Engineer: The target is WD repeat domain-containing protein 83 from Mesangiospermae: MSSAAQQLPRTESRTLSGHEGAVLAVRFNHDGKYCLSCGKDRTVRLWNPHTGAHVKTYKSHGREVRDVNASSDNAKLVSCGGDKQIFYWDVASGKVIRKFRGHNSEVNSVKFNEHNTVVLSAGYDRSVRAFDCRSQSSDPIQTIDTFQDSVMSVNVTNTEIIAGSVDGTVRTFDIRMGRETVDNLGHPVNCISLSNDRNCLLANCLDSTVRLLDKYYHNFLWTWSNIEKFEIGQS

The starting design is an 84-residue minibinder: GLELELDFSSDDPAENVENAIKTFKEYLEKADSLEDLEKLKEGATEAMDYAFEEGLSQEALDDVFDEFMPILLEANRKIQKLES

Here is the predicted structure of the unmutated complex.
């Protein structure tokens, strides 16, 4: 077993103000030099977090923006929200290149794959959808609709699409084989993350626990729980 | 059925993979049977294995895998439609 020293940040930050209303997501771009934010004011904003400068605003959503992410080359961004829309933007011009369509309810999560060939989205309509960034089509190239409740978080590797749902499951779709694996955590899943070696999955659940899954054996390795009492009404 | 032929004759492995991807995209447009779509998936696996065996860097392999992703997702969608 190899170990690497993890360096946690000392939690020093600048305040970036300009959104009118709740901020729903904040994402760093690929190289960490810029920050994207989105929220209830229906905008996406680009910031230089080092200087605190507001660089650009992206405005087209008709309702709150729930998630945003930049492509690894920083040339494009994708946003989603309560208006059921997924906008694919040119960062430099601020123009919408395309609207990815197909979700029939609010979209909670949106992500590029590493080399920006595919956009993944997860929605309240209980689906994950995939879109080809290089095609002229705005329709999904694949839909995963086996979830029984809202899909809150989506992630992607070179070989797998992984998503967590309020139905208490994490589902892994093997892109090569077209097969689905289900890990039933028994509690609504809010967010998922992958380990660097992609052998383990962290799942943040609404019962105030974080669960670590070994993807090879589909077993719980660890469960961490908050020692504080669970609060009703927190999301 | 529809024929799929991959040409790995170049001495530049990256070029062979790029040509294979173009071939797969053209094949996918015409493929409309389970047999055709399974041949595409098998061929894509062979091309990705070739890239790995030829010792492309990890960054290049990740790029190759991501280039195949939309092709494989569309193939899976067509298979699902035929089986439903």
């Amino acid at each position: 077993m190899s170990s690497a020293a993890q360096q946690l940040p000392r939690t020093e930050s600048r305040t970036l103000s300009g959104h009118e209303g709740a901020v729903l997501a904040v994402r760093f771009n690929h190289d960490g030099k810029y920050c994207l934010s989105c929220g209830k004011d229906r905008t996406v904003r680009l910031w230089n977090p080092h200087t605190g400068a507001h660089v650009k605003t992206y405005k087209s959503h008709g309702r709150e923006v729930r998630d945003v992410n930049a492509s690894s080359d920083n040339a494009k961004l994708v946003s989603c929200g309560g208006d059921k829309q997924i906008f694919y933007w040119d960062v430099a011009s601020g123009k919408v290149i395309r609207k990815f369509r197909g979700h029939n309810s609010e979209v909670n999560s949106v992500k590029f794959n590493e080399h920006n060939t595919v956009v993944l989205s997860a929605g309240y309509d209980r689906s994950v959808r995939a879109f080809d960034c290089r095609s002229q089509s705005s329709d999904p190239i694949q839909t995963i609709d086996t979830f029984q409740d809202s899909v809150m978080s989506v992630n992607v590797t070179n070989t797998e699409i992984i998503a967590g749902s309020v139905d208490g499951t994490v589902r892994t779709f093997d892109i090569r084989m077209g097969r689905e694996t289900v890990d039933n955590l028994g509690h609504p899943v809010n967010c998922i993350s992958l380990s660097n070696d992609r052998n383990c999955l962290l799942a943040n659940c609404l019962d105030s626990t974080v669960r670590l899954l070994d993807k090879y054996y589909h077993n719980f390795l660890w469960t961490w729980s908050n020692i504080e009492k669970f609060e009703i009404g927190q999301s | 059925g529809l024929e799929l032929e991959l040409d790995f004759s170049s001495d530049d492995p990256a070029e062979n993979v790029e040509n294979a991807i173009k071939t797969f995209k053209e094949y996918l447009e015409k493929a409309d049977s389970l047999e055709d779509l399974e041949k595409l998936k098998e061929g894509a696996t062979e091309a990705m294995d070739y890239a790995f065996e030829e010792g492309l860097s990890q960054e290049a392999l990740d790029d190759v895998f991501d280039e195949f992703m939309p092709i494989l997702l569309e193939a899976n969608r067509k298979i699902q439609k035929l089986e439903s």

Analyst: All structures and binding outcomes here are computed predictions, not experimental measurements.

Engineer: Does binding rise after L73->Y + N76->Y in the binder's third helix?

Analyst: No, it is predicted to fall sharply. Binder L73 rests against target V118, I141, Q142, F173 and I175, while binder N76 hydrogen-bonds to the backbone of target I175. The variant has no reliable placement. Tyrosine may crowd that largely hydrophobic patch, or the backbone bond may be missed. The starting sequence remains the working design.

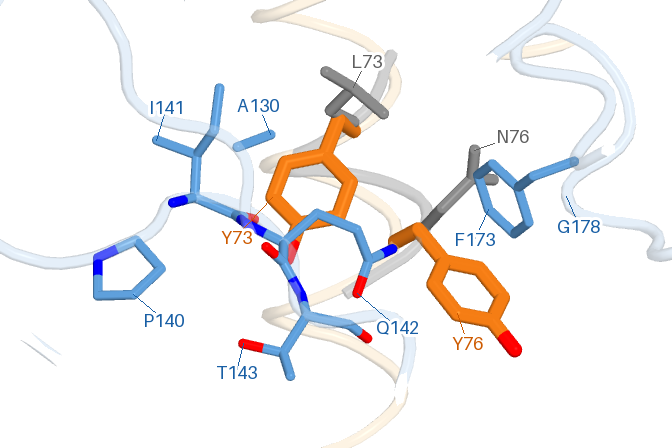
L73->Y + N76->Y on the earlier pose, with old side chains gray, new ones orange, and target residues, including I141, Q142 and F173, blue. The close-ups each come from a single predicted structure, whose polar contacts are dashed; the text follows the consensus of the predictions, so the two can differ.

Engineer: Would a D62->E + L72->N variant lose grip on the target?

Analyst: Yes, its predicted grip loosens greatly. On helix 3, D62 touches target N158 near the acidic E114, and binder L72 lies against target I175 and R176. No dependable pose emerges. Glutamate keeps the potentially repulsive charge, while asparagine puts a polar group where leucine covers nonpolar surface, so either could contribute.

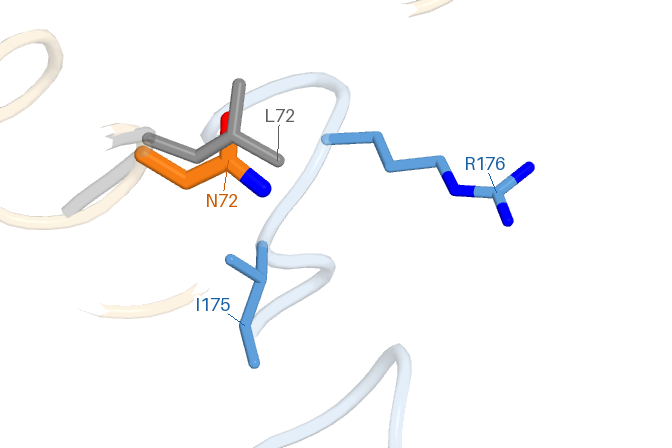
L72->N overlaid on the earlier pose, beside target I175 and R176.

Engineer: Rate D66->F + Q80->M as a change to binding.

Analyst: Neutral, most likely, although the predicted pose changes. Binder D66 originally hydrogen-bonds with target E114, H115, T117 and N158, while Q80, farther along helix 3, grazes target Q142 and T143. In the variant, F66 meets target F230 and I232, and M80 meets target Y217. The binder seems to trade a polar network for nonpolar contacts elsewhere, without gain. Neither mutation is kept.

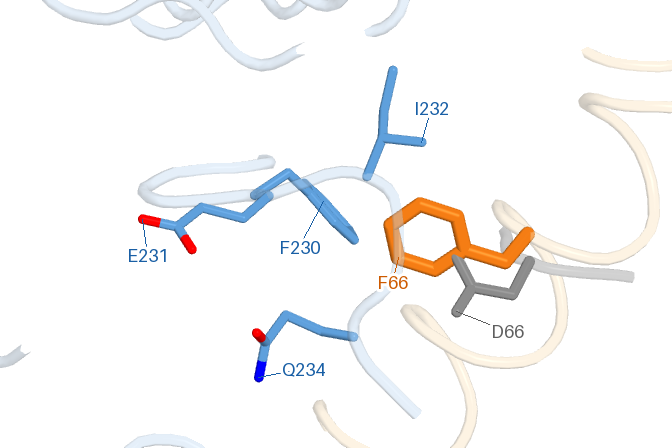
D66->F with the old binder overlaid on the new pose, near target F230 and I232.

Engineer: How does L73->V + Q80->S alter the interaction?

Analyst: The predicted interaction is greatly diminished, with no trustworthy pose. Valine is hydrophobic but shorter than leucine and less suited to a helix, so it may fail to fill the patch around target V118 and I175. Binder Q80 has little contact to lose, which makes position 73 the likelier cause, though it is not isolated.

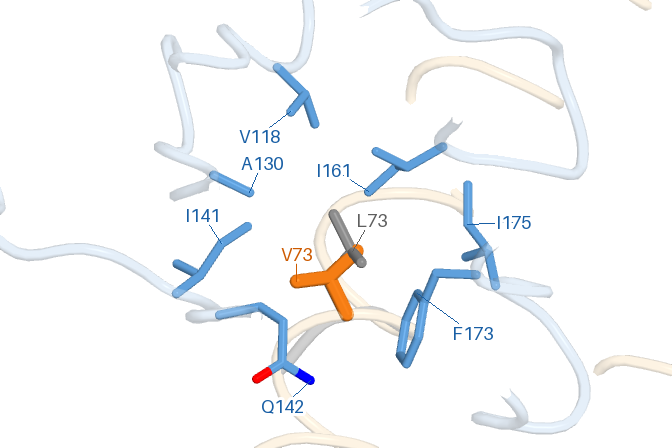
L73->V on the earlier pose, among target V118, I141, F173 and I175.

Engineer: Determine whether binding rises after E67->D + L73->K.

Analyst: No, predicted binding falls. Binder E67, on helix 3, forms a salt bridge with target R134, which the shorter aspartate may struggle to reach. Lysine at 73 would bring a charge into the hydrophobic patch that leucine occupies. Both explanations are inferences, since the variant cannot be placed reliably.

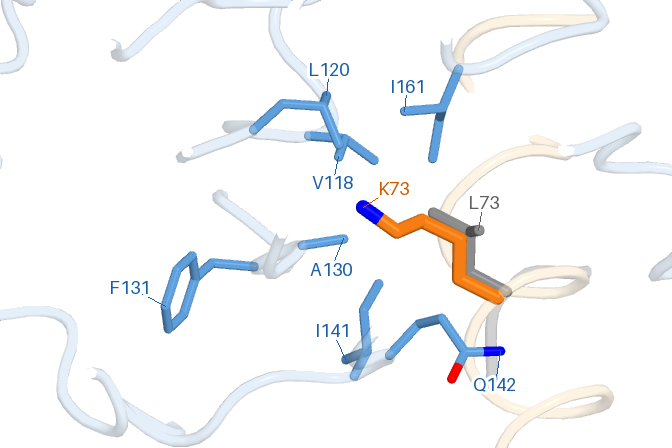
L73->K superimposed on the earlier pose, with target V118, A130 and I141.

Engineer: If E59->K + E74->D were made, would the binder lose grip?

Analyst: Yes, its grip is expected to loosen considerably. Both helix 3 residues are peripheral: E59 brushes target H115, and E74 brushes target I141. The variant has no clear binding pose, and such faint contacts do not explain so large a loss.

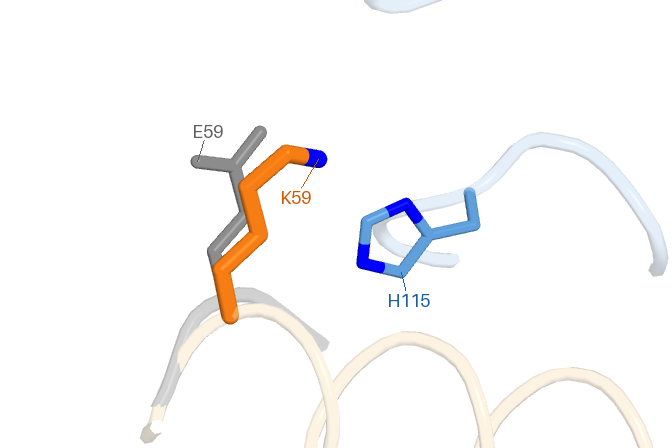
E59->K beside target H115.

Engineer: How would you rate D66->T + P70->A?

Analyst: Very harmful, according to the prediction, and the placement becomes uncertain. Threonine probably cannot reproduce the hydrogen bonds from binder D66 to the target's E114 backbone, H115 and N158. Binder P70 nestles against target T117, V118 and D132. Alanine usually suits a helix better, but the proline ring may supply a useful shape here.

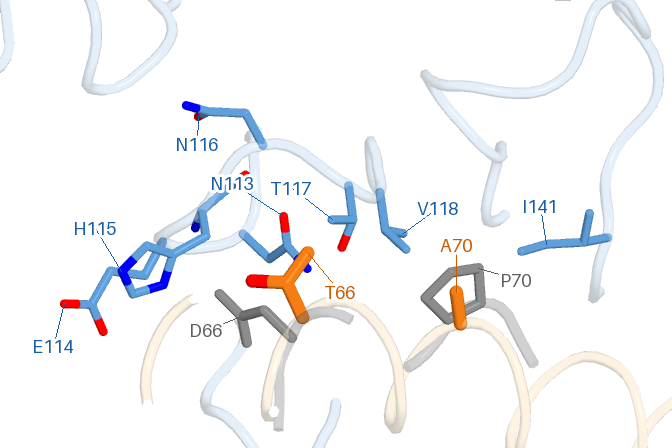
D66->T + P70->A on the earlier pose, facing target N113, E114, H115, T117 and V118.

Engineer: State how L72->V + E74->D alters the interaction.

Analyst: It is strongly diminished in the model, which finds no convincing pose. Valine may cover target I175 and R176 less well than binder L72 does. Binder E74 only skims target I141, yet both variants containing E74->D fare badly, so I cannot blame valine alone.

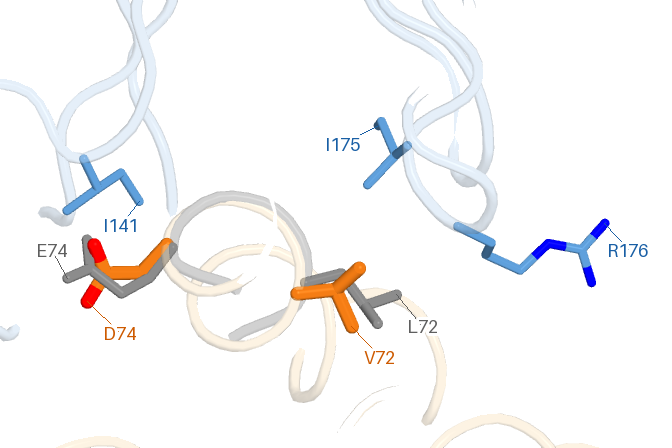
L72->V + E74->D with target I141, I175 and R176.

Engineer: Does binding rise with D62->N + P70->A?

Analyst: No, computed binding drops steeply, again without a reliable pose. Asparagine removes a negative charge near target E114, which looks harmless, while alanine removes the ring lying against target T117, V118 and D132. Suspicion falls on P70->A, now shared by two poor variants. The working design is still the starting sequence.

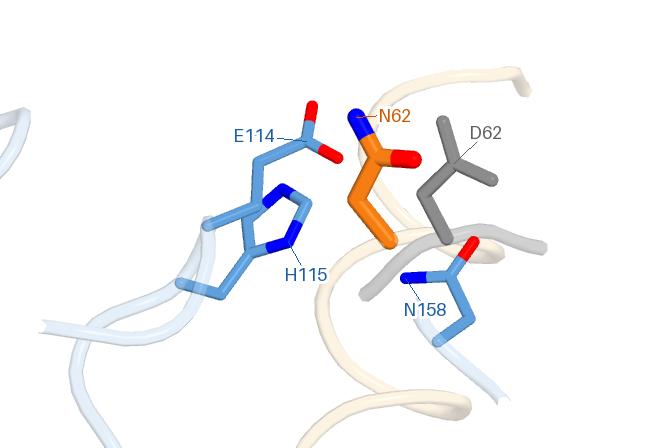
D62->N laid over the earlier pose, near target E114, H115 and N158.

Engineer: Would F52->Y + F65->M loosen the binder's grip?

Analyst: No, its predicted grip tightens greatly. Position 52, on helix 2, makes no lasting target contact with either side chain. On helix 3, M65 leans on target N158, as F65 does before the change. Flexible methionine might fit that loop more comfortably, but the contacts do not explain the gain or show which mutation supplies it. Both enter the working design.

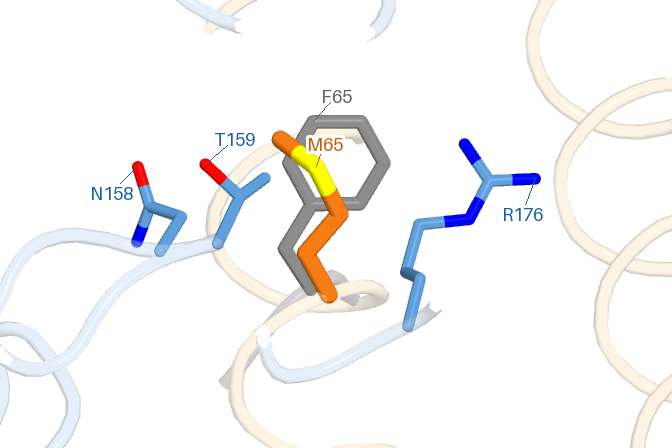
F65->M alongside target N158, T159 and R176.

Engineer: Rate L56->Y + E74->R as a modification to that design.

Analyst: Beneficial, the prediction suggests. Where E74 hardly reaches target I141, R74 lies against I141 and D132 and forms a salt bridge with the latter. Arginine plausibly suits this spot because its long chain can cover the isoleucine while its positive tip pairs with the aspartate. Binder position 56, in a loop, has no persistent target contact before or after, and binder M48 loses its contact with target R176. Both mutations are carried forward, their separate effects unknown.

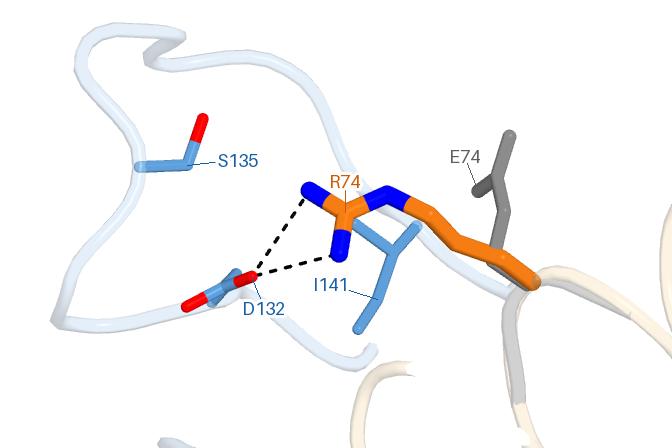
E74->R near target D132, S135 and I141.

Engineer: What does M69->G + R77->A do to the interaction?

Analyst: The modelled interaction is severely diminished. Binder M69 reaches from helix 3 to target N113, V118, V156, N158 and I175, whereas glycine only grazes I175. That probably leaves a cavity and makes the helix more flexible. Binder A77 still touches target Q142, as arginine does. Elsewhere, binder T45 loses its hydrogen bond to target R176, and binder D66 loses its hold on target N113 and the E114 backbone. The working design stays as it is.

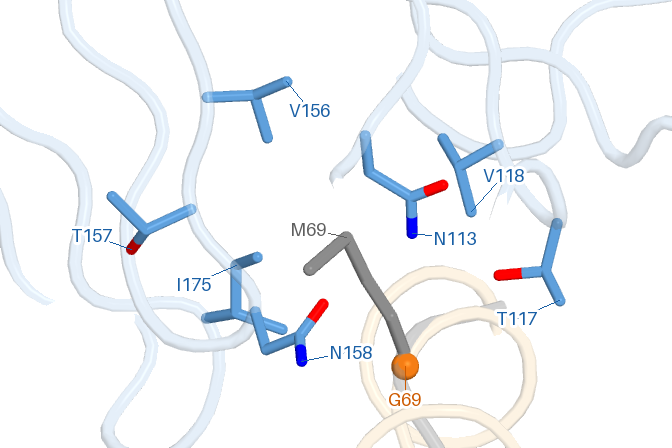
M69->G surrounded by target N113, V118, V156, N158 and I175.

Engineer: Determine whether binding rises after L34->I + D62->N.

Analyst: Yes, it is predicted to rise. Binder N62 stays against target N158 and now hydrogen-bonds to it, without aspartate's negative charge near target E114. Binder K41 also gains contact with target M177, and binder N76 gains a hydrogen bond to the backbone of target R176. Position 34, on helix 2, has no regular target contact either way, though it could act through the fold. Both mutations join the working design. This adds to the suspicion about P70->A in the earlier pairing with D62->N, although the background differs.

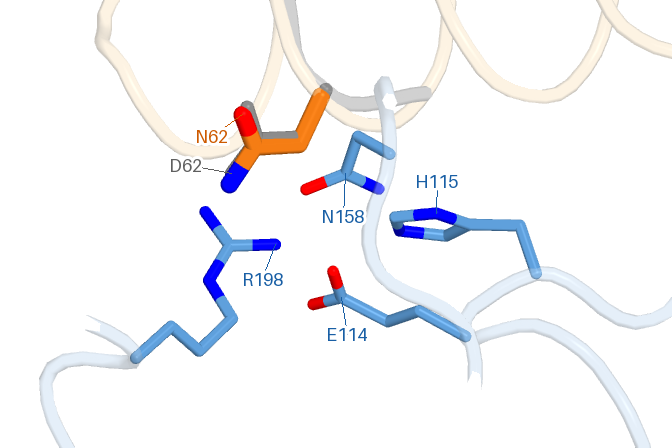
D62->N with target E114, H115 and N158.

Engineer: If the E67->R + R74->E variant were made, would it lose grip?

Analyst: Yes, a much looser grip is predicted. Binder R67 puts a positive charge beside target R134 in place of a salt bridge. Binder E74 gives up the bridge to target D132 and scarcely reaches I141. Binder N76 also loses its contacts with target G178 and the R176 backbone, although binder R77 gains a hydrogen bond to the backbone of target I141. The swap preserves net charge, so charge placement appears to be what matters. It is not kept.

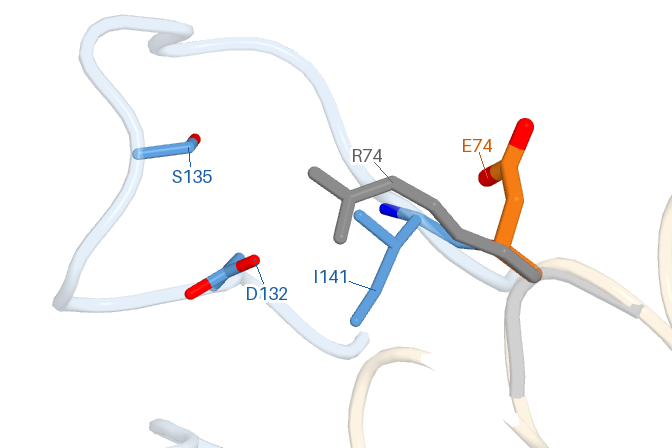
R74->E beside target D132, S135 and I141.

Engineer: State how M65->Q + M69->Y changes the interaction.

Analyst: It is predicted to be much diminished, despite new contacts. Binder Q65 touches target T159 as well as N158. Binder Y69 keeps methionine's neighbors except target N113 and hydrogen-bonds to the backbone of target T157 and E160, while binder D63 gains a hydrogen bond to target H115. However, binder D66 loses its contact with target N113 and its hydrogen bonds to N158 and the E114 backbone. The bulkier ring may disturb that network, though glutamine could share responsibility. Neither mutation is kept.

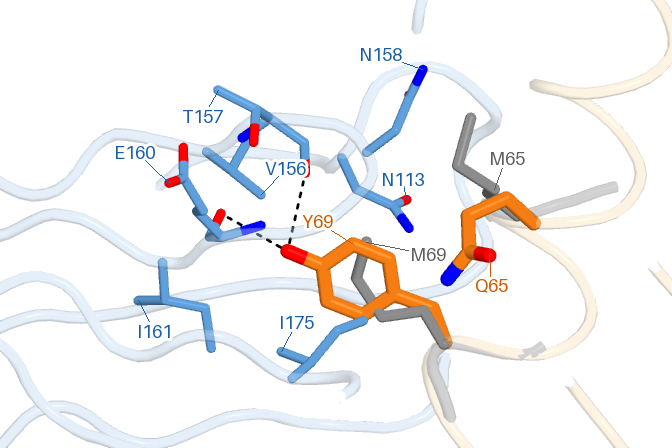
M65->Q + M69->Y among target N113, V156, T157, N158 and E160.

Engineer: Which design comes out best overall?

Analyst: The one carrying L34->I + F52->Y + L56->Y + D62->N + F65->M + E74->R. It is predicted to bind far better than the start, and its interface is modelled with confidence.

Its sequence is: GLELELDFSSDDPAENVENAIKTFKEYLEKADSIEDLEKLKEGATEAMDYAYEEGYSQEALNDVMDEFMPILLRANRKIQKLES

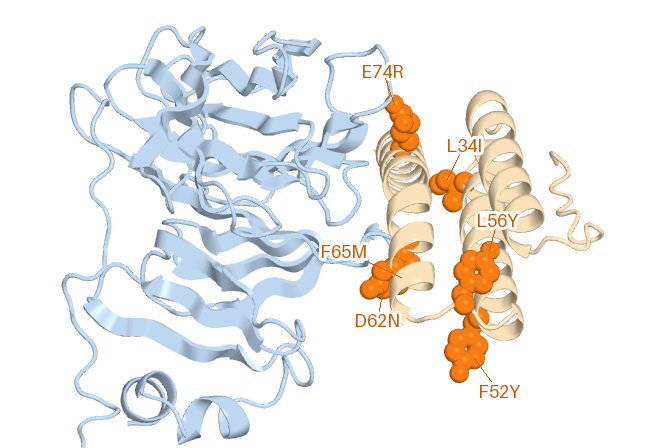
The whole final complex, with the target pale blue, the binder pale orange and the side chains that differ from the start as orange spheres.

Engineer: What does this target want from a binder?

Analyst: The predictions favor an interface carried by helix 3, with a nonpolar center. Binder M69, P70, L72 and L73 cover the target surface around V118, I141, V156 and I175, and flexible M65 sits beside target N158.

Around that center, they favor matched polar side chains: acidic E67 opposite target R134, basic R74 opposite target D132, neutral N62 near target E114 and N158, and D66 bonding into the target's H115 loop. Binder K41, T45 and N76 add hydrogen bonds along target I175 to M177.

They disfavor variants that shrink, enlarge or add polarity to the central side chains, reverse the paired charges, or disturb the D66 network at this site, even when new hydrogen bonds appear nearby. Because the mutations all come in pairs, each preference for a single position remains an inference.